The binder covers a largely nonpolar surface on a bacterial DUF523 domain-containing protein, made up of strands, their adjoining loops and a helix near the end of the chain. All structures and outcomes here are computed, not measured, with each effect resting on how a structure prediction model rates the interface.

Target: MQALGAEGRALAFCPEVAGGLPTPRPPAERQGERVVTESGLDVTAEFDRGAALALALCQQQDIRFALLKEGSPSCGSGRIYNGRFEGVSLAGEGKTTALLRRHGIAVFSEDQLPELASALALAACGSV

Starting binder: QNAGFRPRPILAGEEITEENFGRTLVRIARLVYERIKGSPAARARFRRQMARVTDSPRVRAYLAREVERIMQ

In silico complex, binder last:
């Protein structure tokens, strides 16, 4: 079995910044297909643009695995906040995560590093 | 397909500092190394790939030191 996880390059990418949101930025939560800030500003277009740019980067660079922040309205892989700004999360995924997964990209959070490492090791086994 | 495989973490939600990026890469590298270290060819490949995993000179230098510690 060939060793795998060190064959590729690692890229840092922030879908929210790429989509036009500032650093720092107001808290936002997902409300169905919308993403809204705590003050009521609709930032859905920025989140959708960032997700599309993330996918384009993955396709351009042949990226098959992503490590994204849990709980984010863009990047949550198993949990997102409920859209009521109560500090309550529920099962769900962010807009970037959903788009990447629909295109066959495996998404992990920081809580799933062992699973990511196993996936990286297994995938490179077929690349020799 | 696996031809041209390039594992690439994407970090989101916060601005990624070189320090945080480097620490995350070391955590992943350690876990990957534990899975592949039984093969001498895999160990050699791991060292080569980690040397070129990022274009950032500071992260690259940090990784070079940490990879040698991982492989000891």
């Amino acid at each position: 079995m060939q060793a795998l996880g060190a064959e590729g390059r690692a890229l840092a990418f922030c879908p929210e910044v790429a989509g036009g949101l500032p650093t720092p930025r107001p808290p936002a939560e997902r409300q169905g297909e919308r993403v809204v800030t705590e003050s009521g500003l609709d930032v859905t277009a920025e989140f959708d643009r960032g997700a599309a740019l993330a996918l384009a980067l993955c396709q351009q660079q042949d990226i098959r695995f992503a490590l994204l922040k849990e709980g984010s309205p863009s990047c949550g892989s198993g949990r997102i906040y409920n859209g009521r700004f109560e500090g309550v999360s529920l099962a769900g995924e962010g807009k970037t995560t959903a788009l990447l997964r629909r295109h066959g990209i495996a998404v992990f959070s920081e809580d799933q590093l062992p699973e990511l490492a196993s996936a990286l090791a297994l995938a490179a086994c077929g690349s020799v | 397909q696996n031809a041209g495989f390039r594992p690439r973490p994407i970090l989101a939600g916060e601005e990624i500092t070189e320090e945080n990026f480097g620490r995350t890469l070391v955590r992943i590298a350690r876990l990957v190394y534990e899975r592949i270290k039984g093969s001498p060819a895999a160990r050699a490949r791991f060292r080569r790939q980690m040397a070129r995993v990022t274009d950032s000179p500071r992260v690259r230098a940090y990784l070079a030191r940490e990879v040698e510690r991982i492989m000891q």

## Trial 1: position 35

What does R to Y at position 35, in the binder's first helix, do?

Result: A large predicted loss. The arginine lies against target A117, S118 and A121, hydrogen-bonding to S118 and the backbone of P114. With tyrosine, no reliable pose emerges, perhaps because a rigid ring cannot reproduce those bonds.

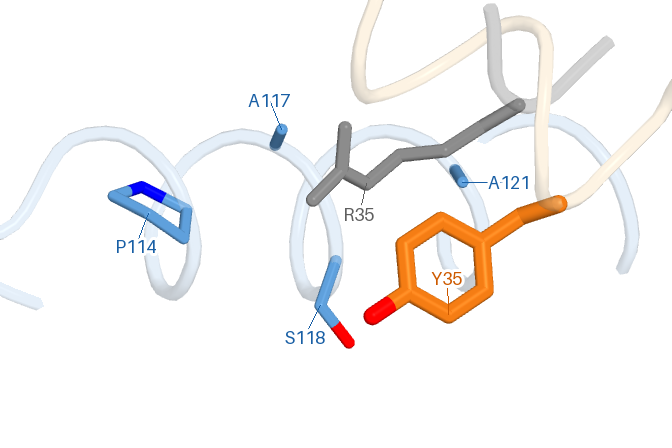
R to Y at position 35 beside target P114, A117, S118 and A121, with the old side chain gray, the new one orange and target residues blue. These views use one predicted model apiece and draw its polar contacts as dashes; the text counts only contacts that most of the models share.

## Trial 2: position 36

How does I to V at position 36, one residue along, fare?

Result: It is predicted to be tolerated, without gain. Valine still touches target A121, so the smaller side chain seems sufficient, although the pose shifts and binder I10 leaves target F13, A66 and L68.

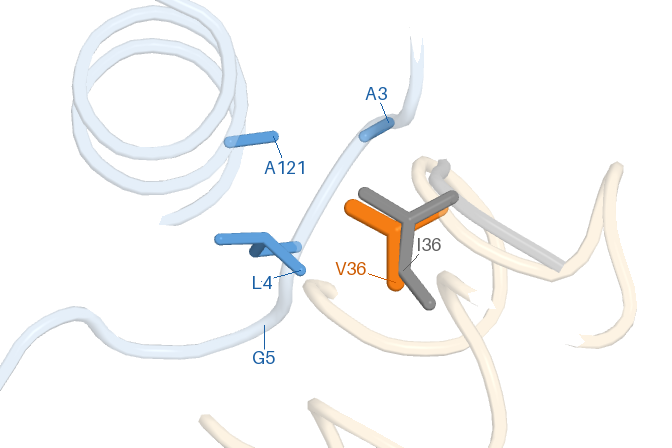
I to V at position 36, with target A3, L4, G5 and A121.

## Trial 3: position 35

What follows from R to F at position 35?

Result: Computed binding goes down sharply, and the binder's placement becomes uncertain. Phenylalanine has no side-chain hydrogen-bond donor to offer target P114 or S118.

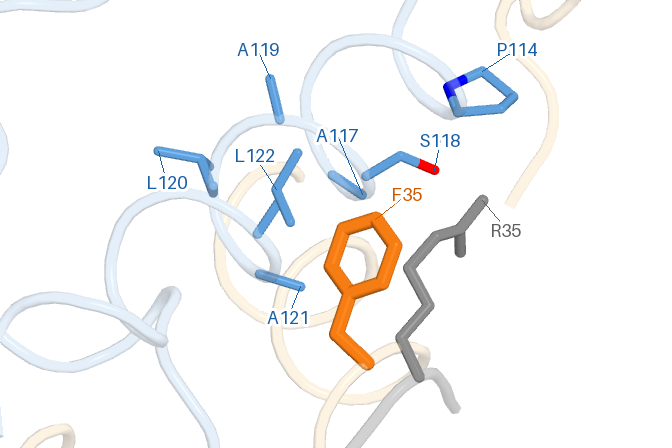
R to F at position 35, overlaid on the earlier pose, near target P114, A117, S118 and A121.

## Trial 4: positions 42 and 52

What happens with A to F at position 42 and R to H at position 52, both in the second helix?

Result: The pair is computed to be unfavorable, with no dependable pose. Binder A42 has no steady target contact, while R52 hydrogen-bonds to the backbone of target E7. Histidine may be too short for that, but either mutation could be responsible.

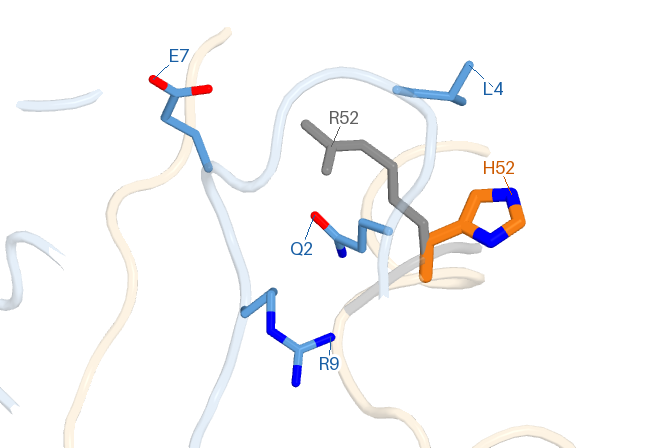
R to H at position 52, with target Q2, L4, E7 and R9.

## Trial 5: position 8

What is the effect of R to E at position 8, in the binder's strand?

Result: Computed binding is essentially unchanged. Arginine rests on target Q61 and I63; in a shifted pose, glutamate forms a salt bridge with R64 and meets F65 and A123. Binder I10 loses target F13, A66 and L68, possibly offsetting the new attraction.

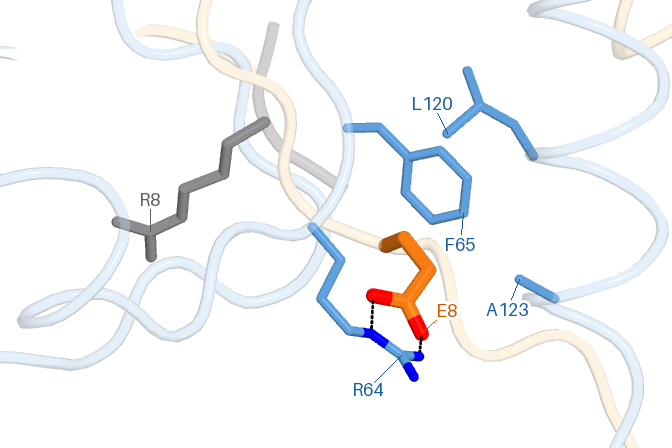
R to E at position 8, with the old binder overlaid on the new pose, near target R64, F65, L120 and A123.

## Trial 6: position 25

How does the interface respond to L to F at position 25, in the first helix?

Result: The modelled interface deteriorates. Leucine only grazes target A10, and phenylalanine finds no steady partner. The ring may act indirectly: the pose moves, binder G13 loses its backbone hydrogen bond to target R25, and binder I16 leaves target A12.

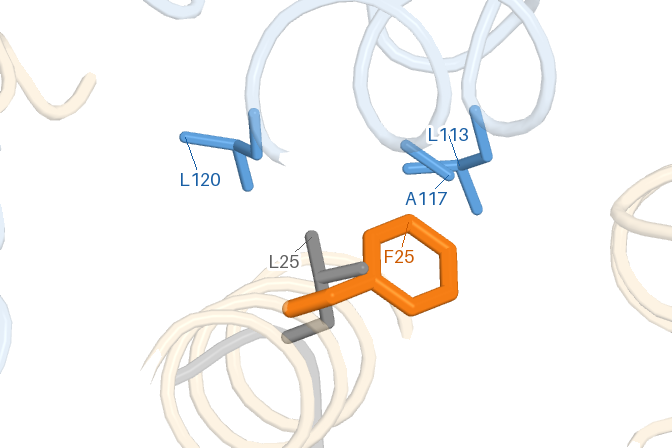
L to F at position 25, with the old binder overlaid on the new pose, near target L113, A117 and L120.

## Trial 7: positions 8 and 28

What comes of R to N at position 8 with I to Q at position 28?

Result: Together they are predicted to be very damaging, leaving no trustworthy pose. Binder I28 sits against target L113 and L116, nonpolar neighbors that probably suit glutamine poorly. However, the arginine touching target Q61 and I63 is also replaced, so the effects cannot be separated.

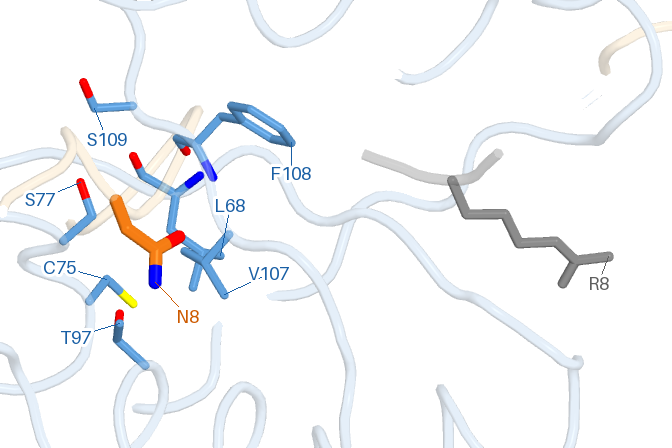
R to N at position 8, overlaid on the earlier pose, near target L68, C75, V107 and F108.

## Trial 8: position 8

Where does R to D at position 8 lead?

Result: To a predicted loss, with the pose unresolved. Charge alone cannot explain it, since glutamate is tolerated. Aspartate is shorter and generally less suited to strands, either of which might matter.

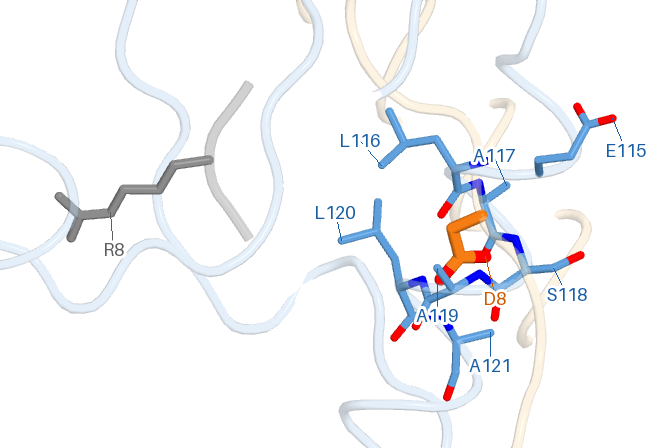
R to D at position 8, overlaid on the earlier pose, near target E115, L116, A117 and L120.

## Trial 9: positions 5 and 36

How do F to Y at position 5, in the opening loop, and I to R at position 36 fare together?

Result: Computed binding goes down steeply, and no convincing complex forms. Binder F5 contacts target L120 and A124, and binder I36 contacts target A121. Both mutations bring polar groups to nonpolar sites, a plausible cost that cannot be assigned to just one.

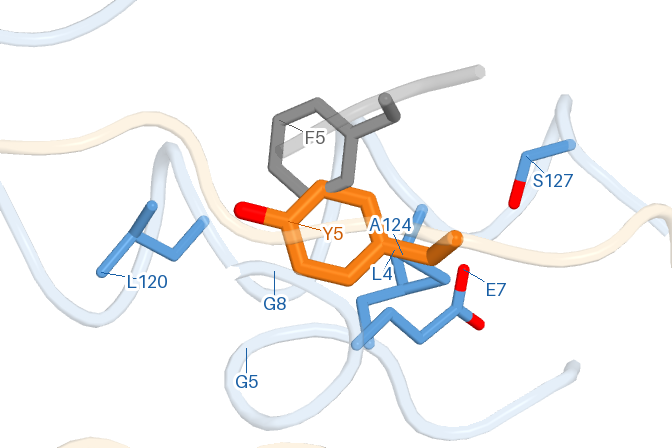
F to Y at position 5, overlaid on the earlier pose, near target G8, L120 and A124.

## Trial 10: position 1

What does Q to K at position 1, the start of the chain, change?

Result: It is predicted to be neutral. Neither side chain holds a steady contact with the target, and although the pose shifts, the contacts exchanged elsewhere bring no net benefit.

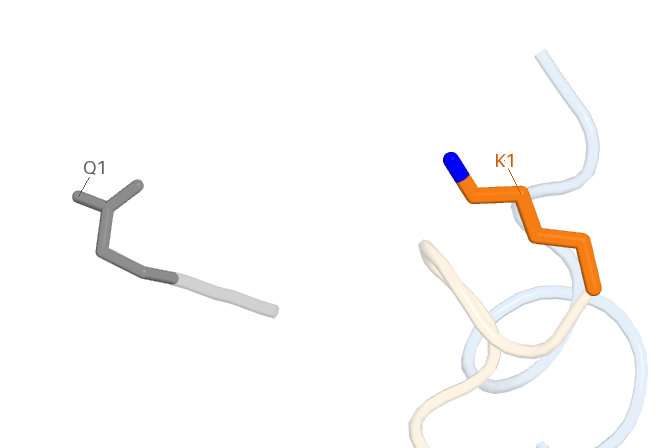
Q to K at position 1, with the old binder overlaid on the new pose and no target residue close enough to draw.

## Trial 11: position 8

How does R to A at position 8 compare?

Result: The modelled interface improves, making this the best design so far. Alanine meets target F65 in place of Q61 and I63, and a nonpolar side chain may fit there more comfortably. The contacts explain little, though: binder I10 again loses target F13, A66 and L68 as the pose moves.

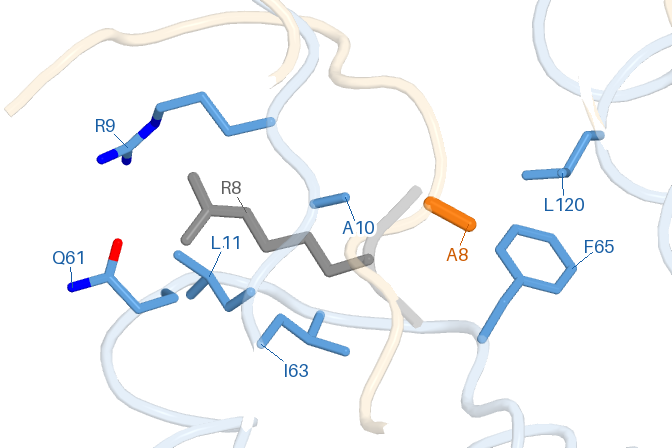
R to A at position 8, with target Q61, I63, F65 and L120.

## Trial 12: position 9

With A8 in the binder, what does P to I at position 9, in the strand, do?

Result: A predicted gain, and the mutation is carried forward. Proline touches target I63. In a new pose, isoleucine forms backbone hydrogen bonds with target R9 and L11 and nestles against A10, F65 and L120. Proline lacks a backbone NH, so replacing it probably helps the strand pair with the target.

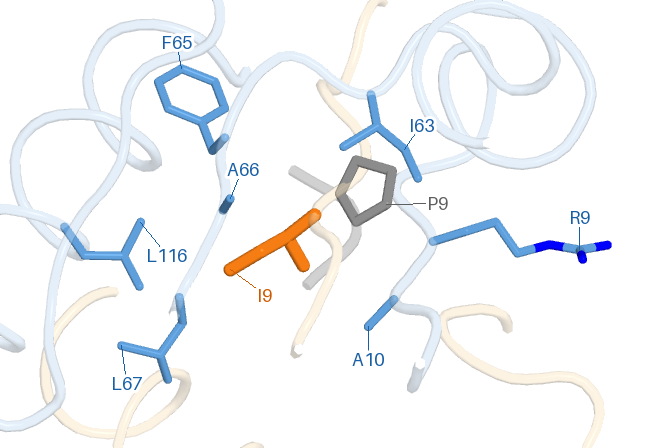
P to I at position 9, with target R9, A10, I63 and F65.

## Trial 13: positions 7 and 10

What results from P to Y at position 7, just before the strand, with I to L at position 10?

Result: The pair is predicted to be tolerated but no better, and is not kept. Tyrosine lies against target F65 and A123, which proline only brushes. Leucine preserves isoleucine's contacts with target F13, C58, I63 and A66 and its backbone bonds to F65 and L67. Binder E14 also nears target E16, a possible source of repulsion.

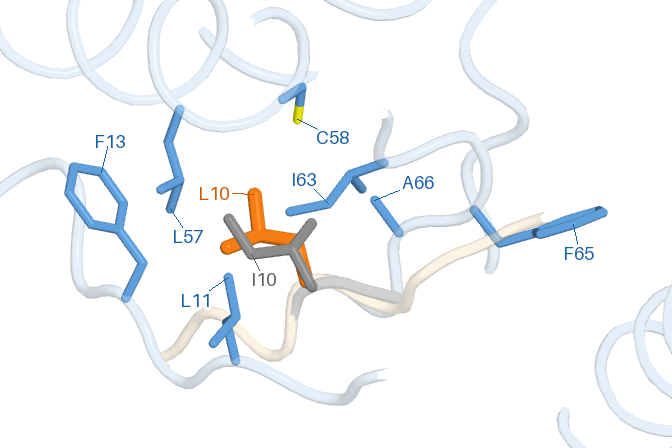
I to L at position 10, with target F13, C58, I63 and A66.

## Trial 14: position 12

How does A to Q at position 12, at the strand's end, turn out?

Result: Computed binding stays about level. Alanine touches target P15 and pairs through its backbone with L67 and K69. Glutamine keeps hydrogen bonds to L67 and K69 but leans on L68 and C75 in a shifted pose, apparently an even trade.

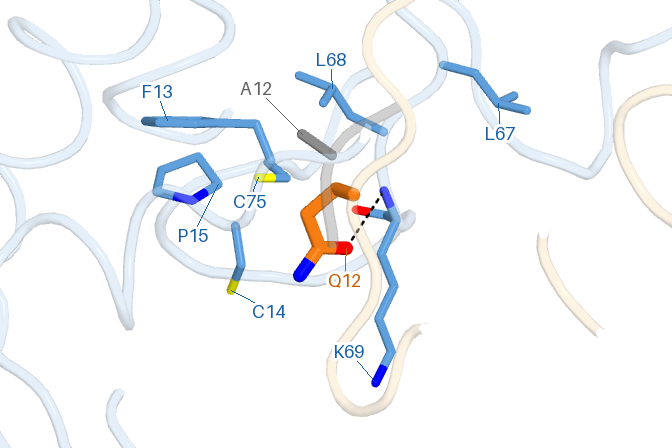
A to Q at position 12, with target P15, L67, L68, K69 and C75.

## Trial 15: position 5

What is the effect of F to S at position 5?

Result: The modelled interface is about as good as before. By now phenylalanine rests on target R64, which serine scarcely reaches, suggesting that the ring contributes little in this pose.

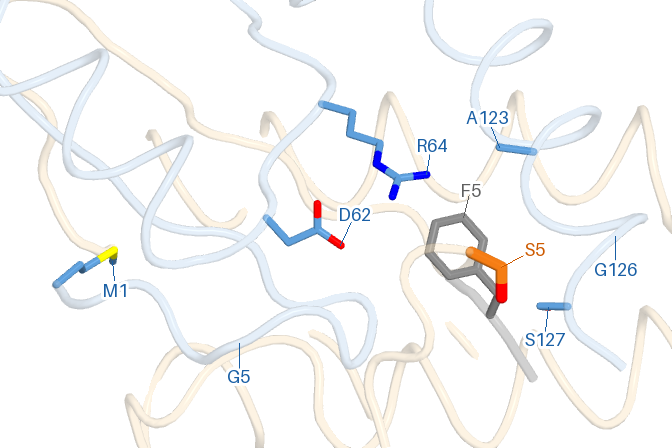
F to S at position 5, with target D62, R64 and A123.

## Trial 16: positions 8 and 16

What happens with A to L at position 8 and I to M at position 16, in the loop after the strand?

Result: The pair is predicted to be advantageous and becomes the best design so far. Alanine touches target R9 and I63, whereas leucine reaches F65, A66 and L116. It also takes over the backbone bonds to target R9 and L11 from binder I9, suggesting that the strand slides by one residue. Methionine retains isoleucine's contact with target A12 and adds K69. Fuller nonpolar packing may help, but neither mutation is tested alone.

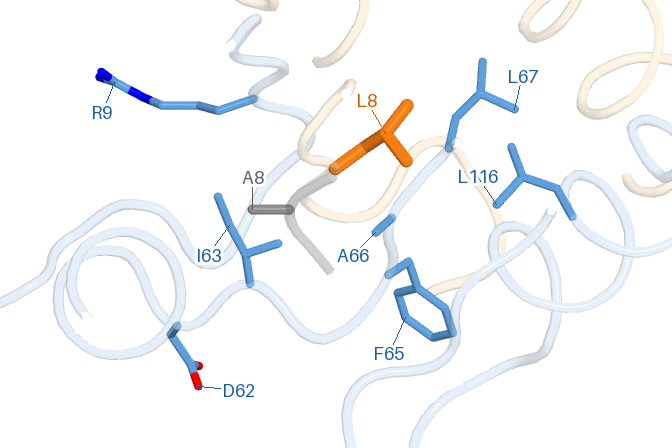
A to L at position 8, with target R9, I63, F65, A66 and L116.

## Trial 17: position 35

In this design, how does R to N at position 35 fare?

Result: It is computed to be strongly unfavorable. Asparagine still touches target S118 and A121, but loses A117 and the hydrogen bonds to P114 and S118. Taken with the aromatic variants, this suggests that the site needs arginine's combination of reach, flexibility and donor groups.

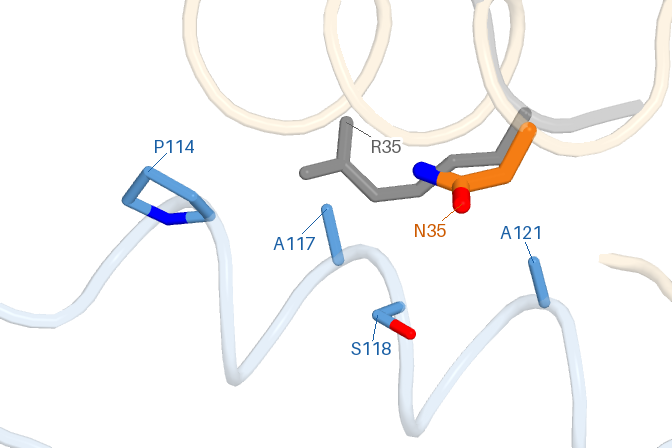
R to N at position 35, with target P114, A117, S118 and A121.

## Trial 18: position 32

What does V to L at position 32, in the first helix, bring?

Result: A predicted loss. Valine sits against target A117 and L120, while leucine meets L120 and A121. The extra bulk may displace the binder, since the pose shifts and binder L8 loses its backbone bond to target R9.

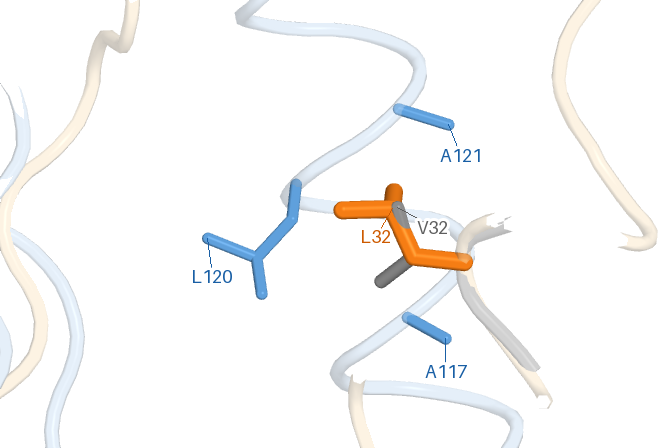
V to L at position 32, with target A117, L120 and A121.

## Trial 19: positions 8 and 12

What follows from L to Y at position 8 with A to T at position 12?

Result: Computed binding goes down. Tyrosine keeps target F65 and gains L120, but gives up A66, L116 and the backbone bonds to R9 and L11. Threonine loses alanine's backbone bond to target F13 and only skims K69. Weaker strand pairing is a likely cause, and either mutation could contribute.

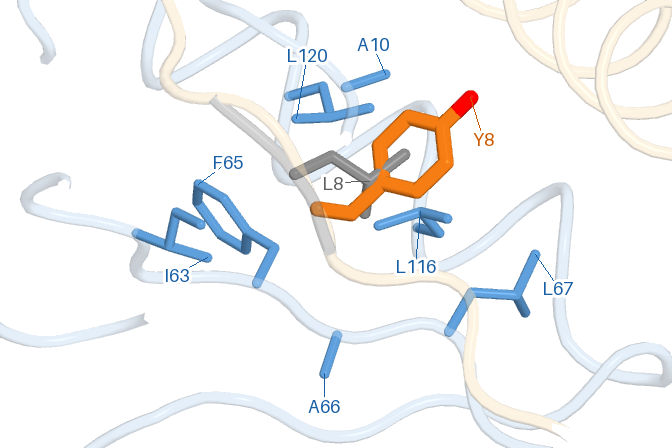
L to Y at position 8, with target F65, A66, L116 and L120.

## What the target wants

The best design overall comes from trial 16 and shows a large predicted gain over the start, with a confidently modelled interface. It carries R to L at position 8, P to I at position 9 and I to M at position 16.

Final binder: QNAGFRPLIILAGEEMTEENFGRTLVRIARLVYERIKGSPAARARFRRQMARVTDSPRVRAYLAREVERIMQ

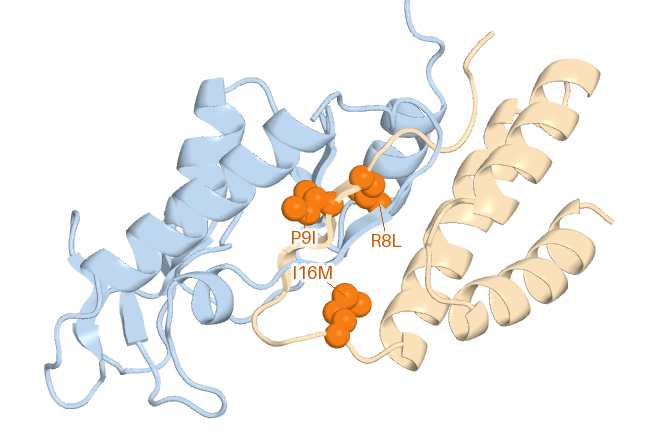
The final complex, with the target pale blue, the binder pale orange and side chains that differ from the start as orange spheres.

The predictions favor a binder strand at positions 8 to 12 whose backbone pairs with target R9, L11 and F13 on one side and F65, L67 and K69 on the other. Aliphatic side chains suit it: leucine at 8 against target F65, A66 and L116, and isoleucine at 9 against target F13, L57, C58, I63 and A66. Beyond the strand, binder M16 and F21 cover target A12.

Along the binder's first helix, they favor arginine at 35, hydrogen-bonding to target P114 and S118, and compact valine at 32 against target A117 and L120. Nonpolar residues at 28, 31 and 36 complete the cover of target L113, L116, A117 and A121. Binder positions 1 and 5 appear more forgiving.

The predictions argue against aromatic residues or asparagine at 35, aspartate at 8, proline at 9, and added bulk at 25 or 32. Polar residues at 28 or 36 and tyrosine at 8 also warrant caution, though their predicted losses appear only alongside other mutations.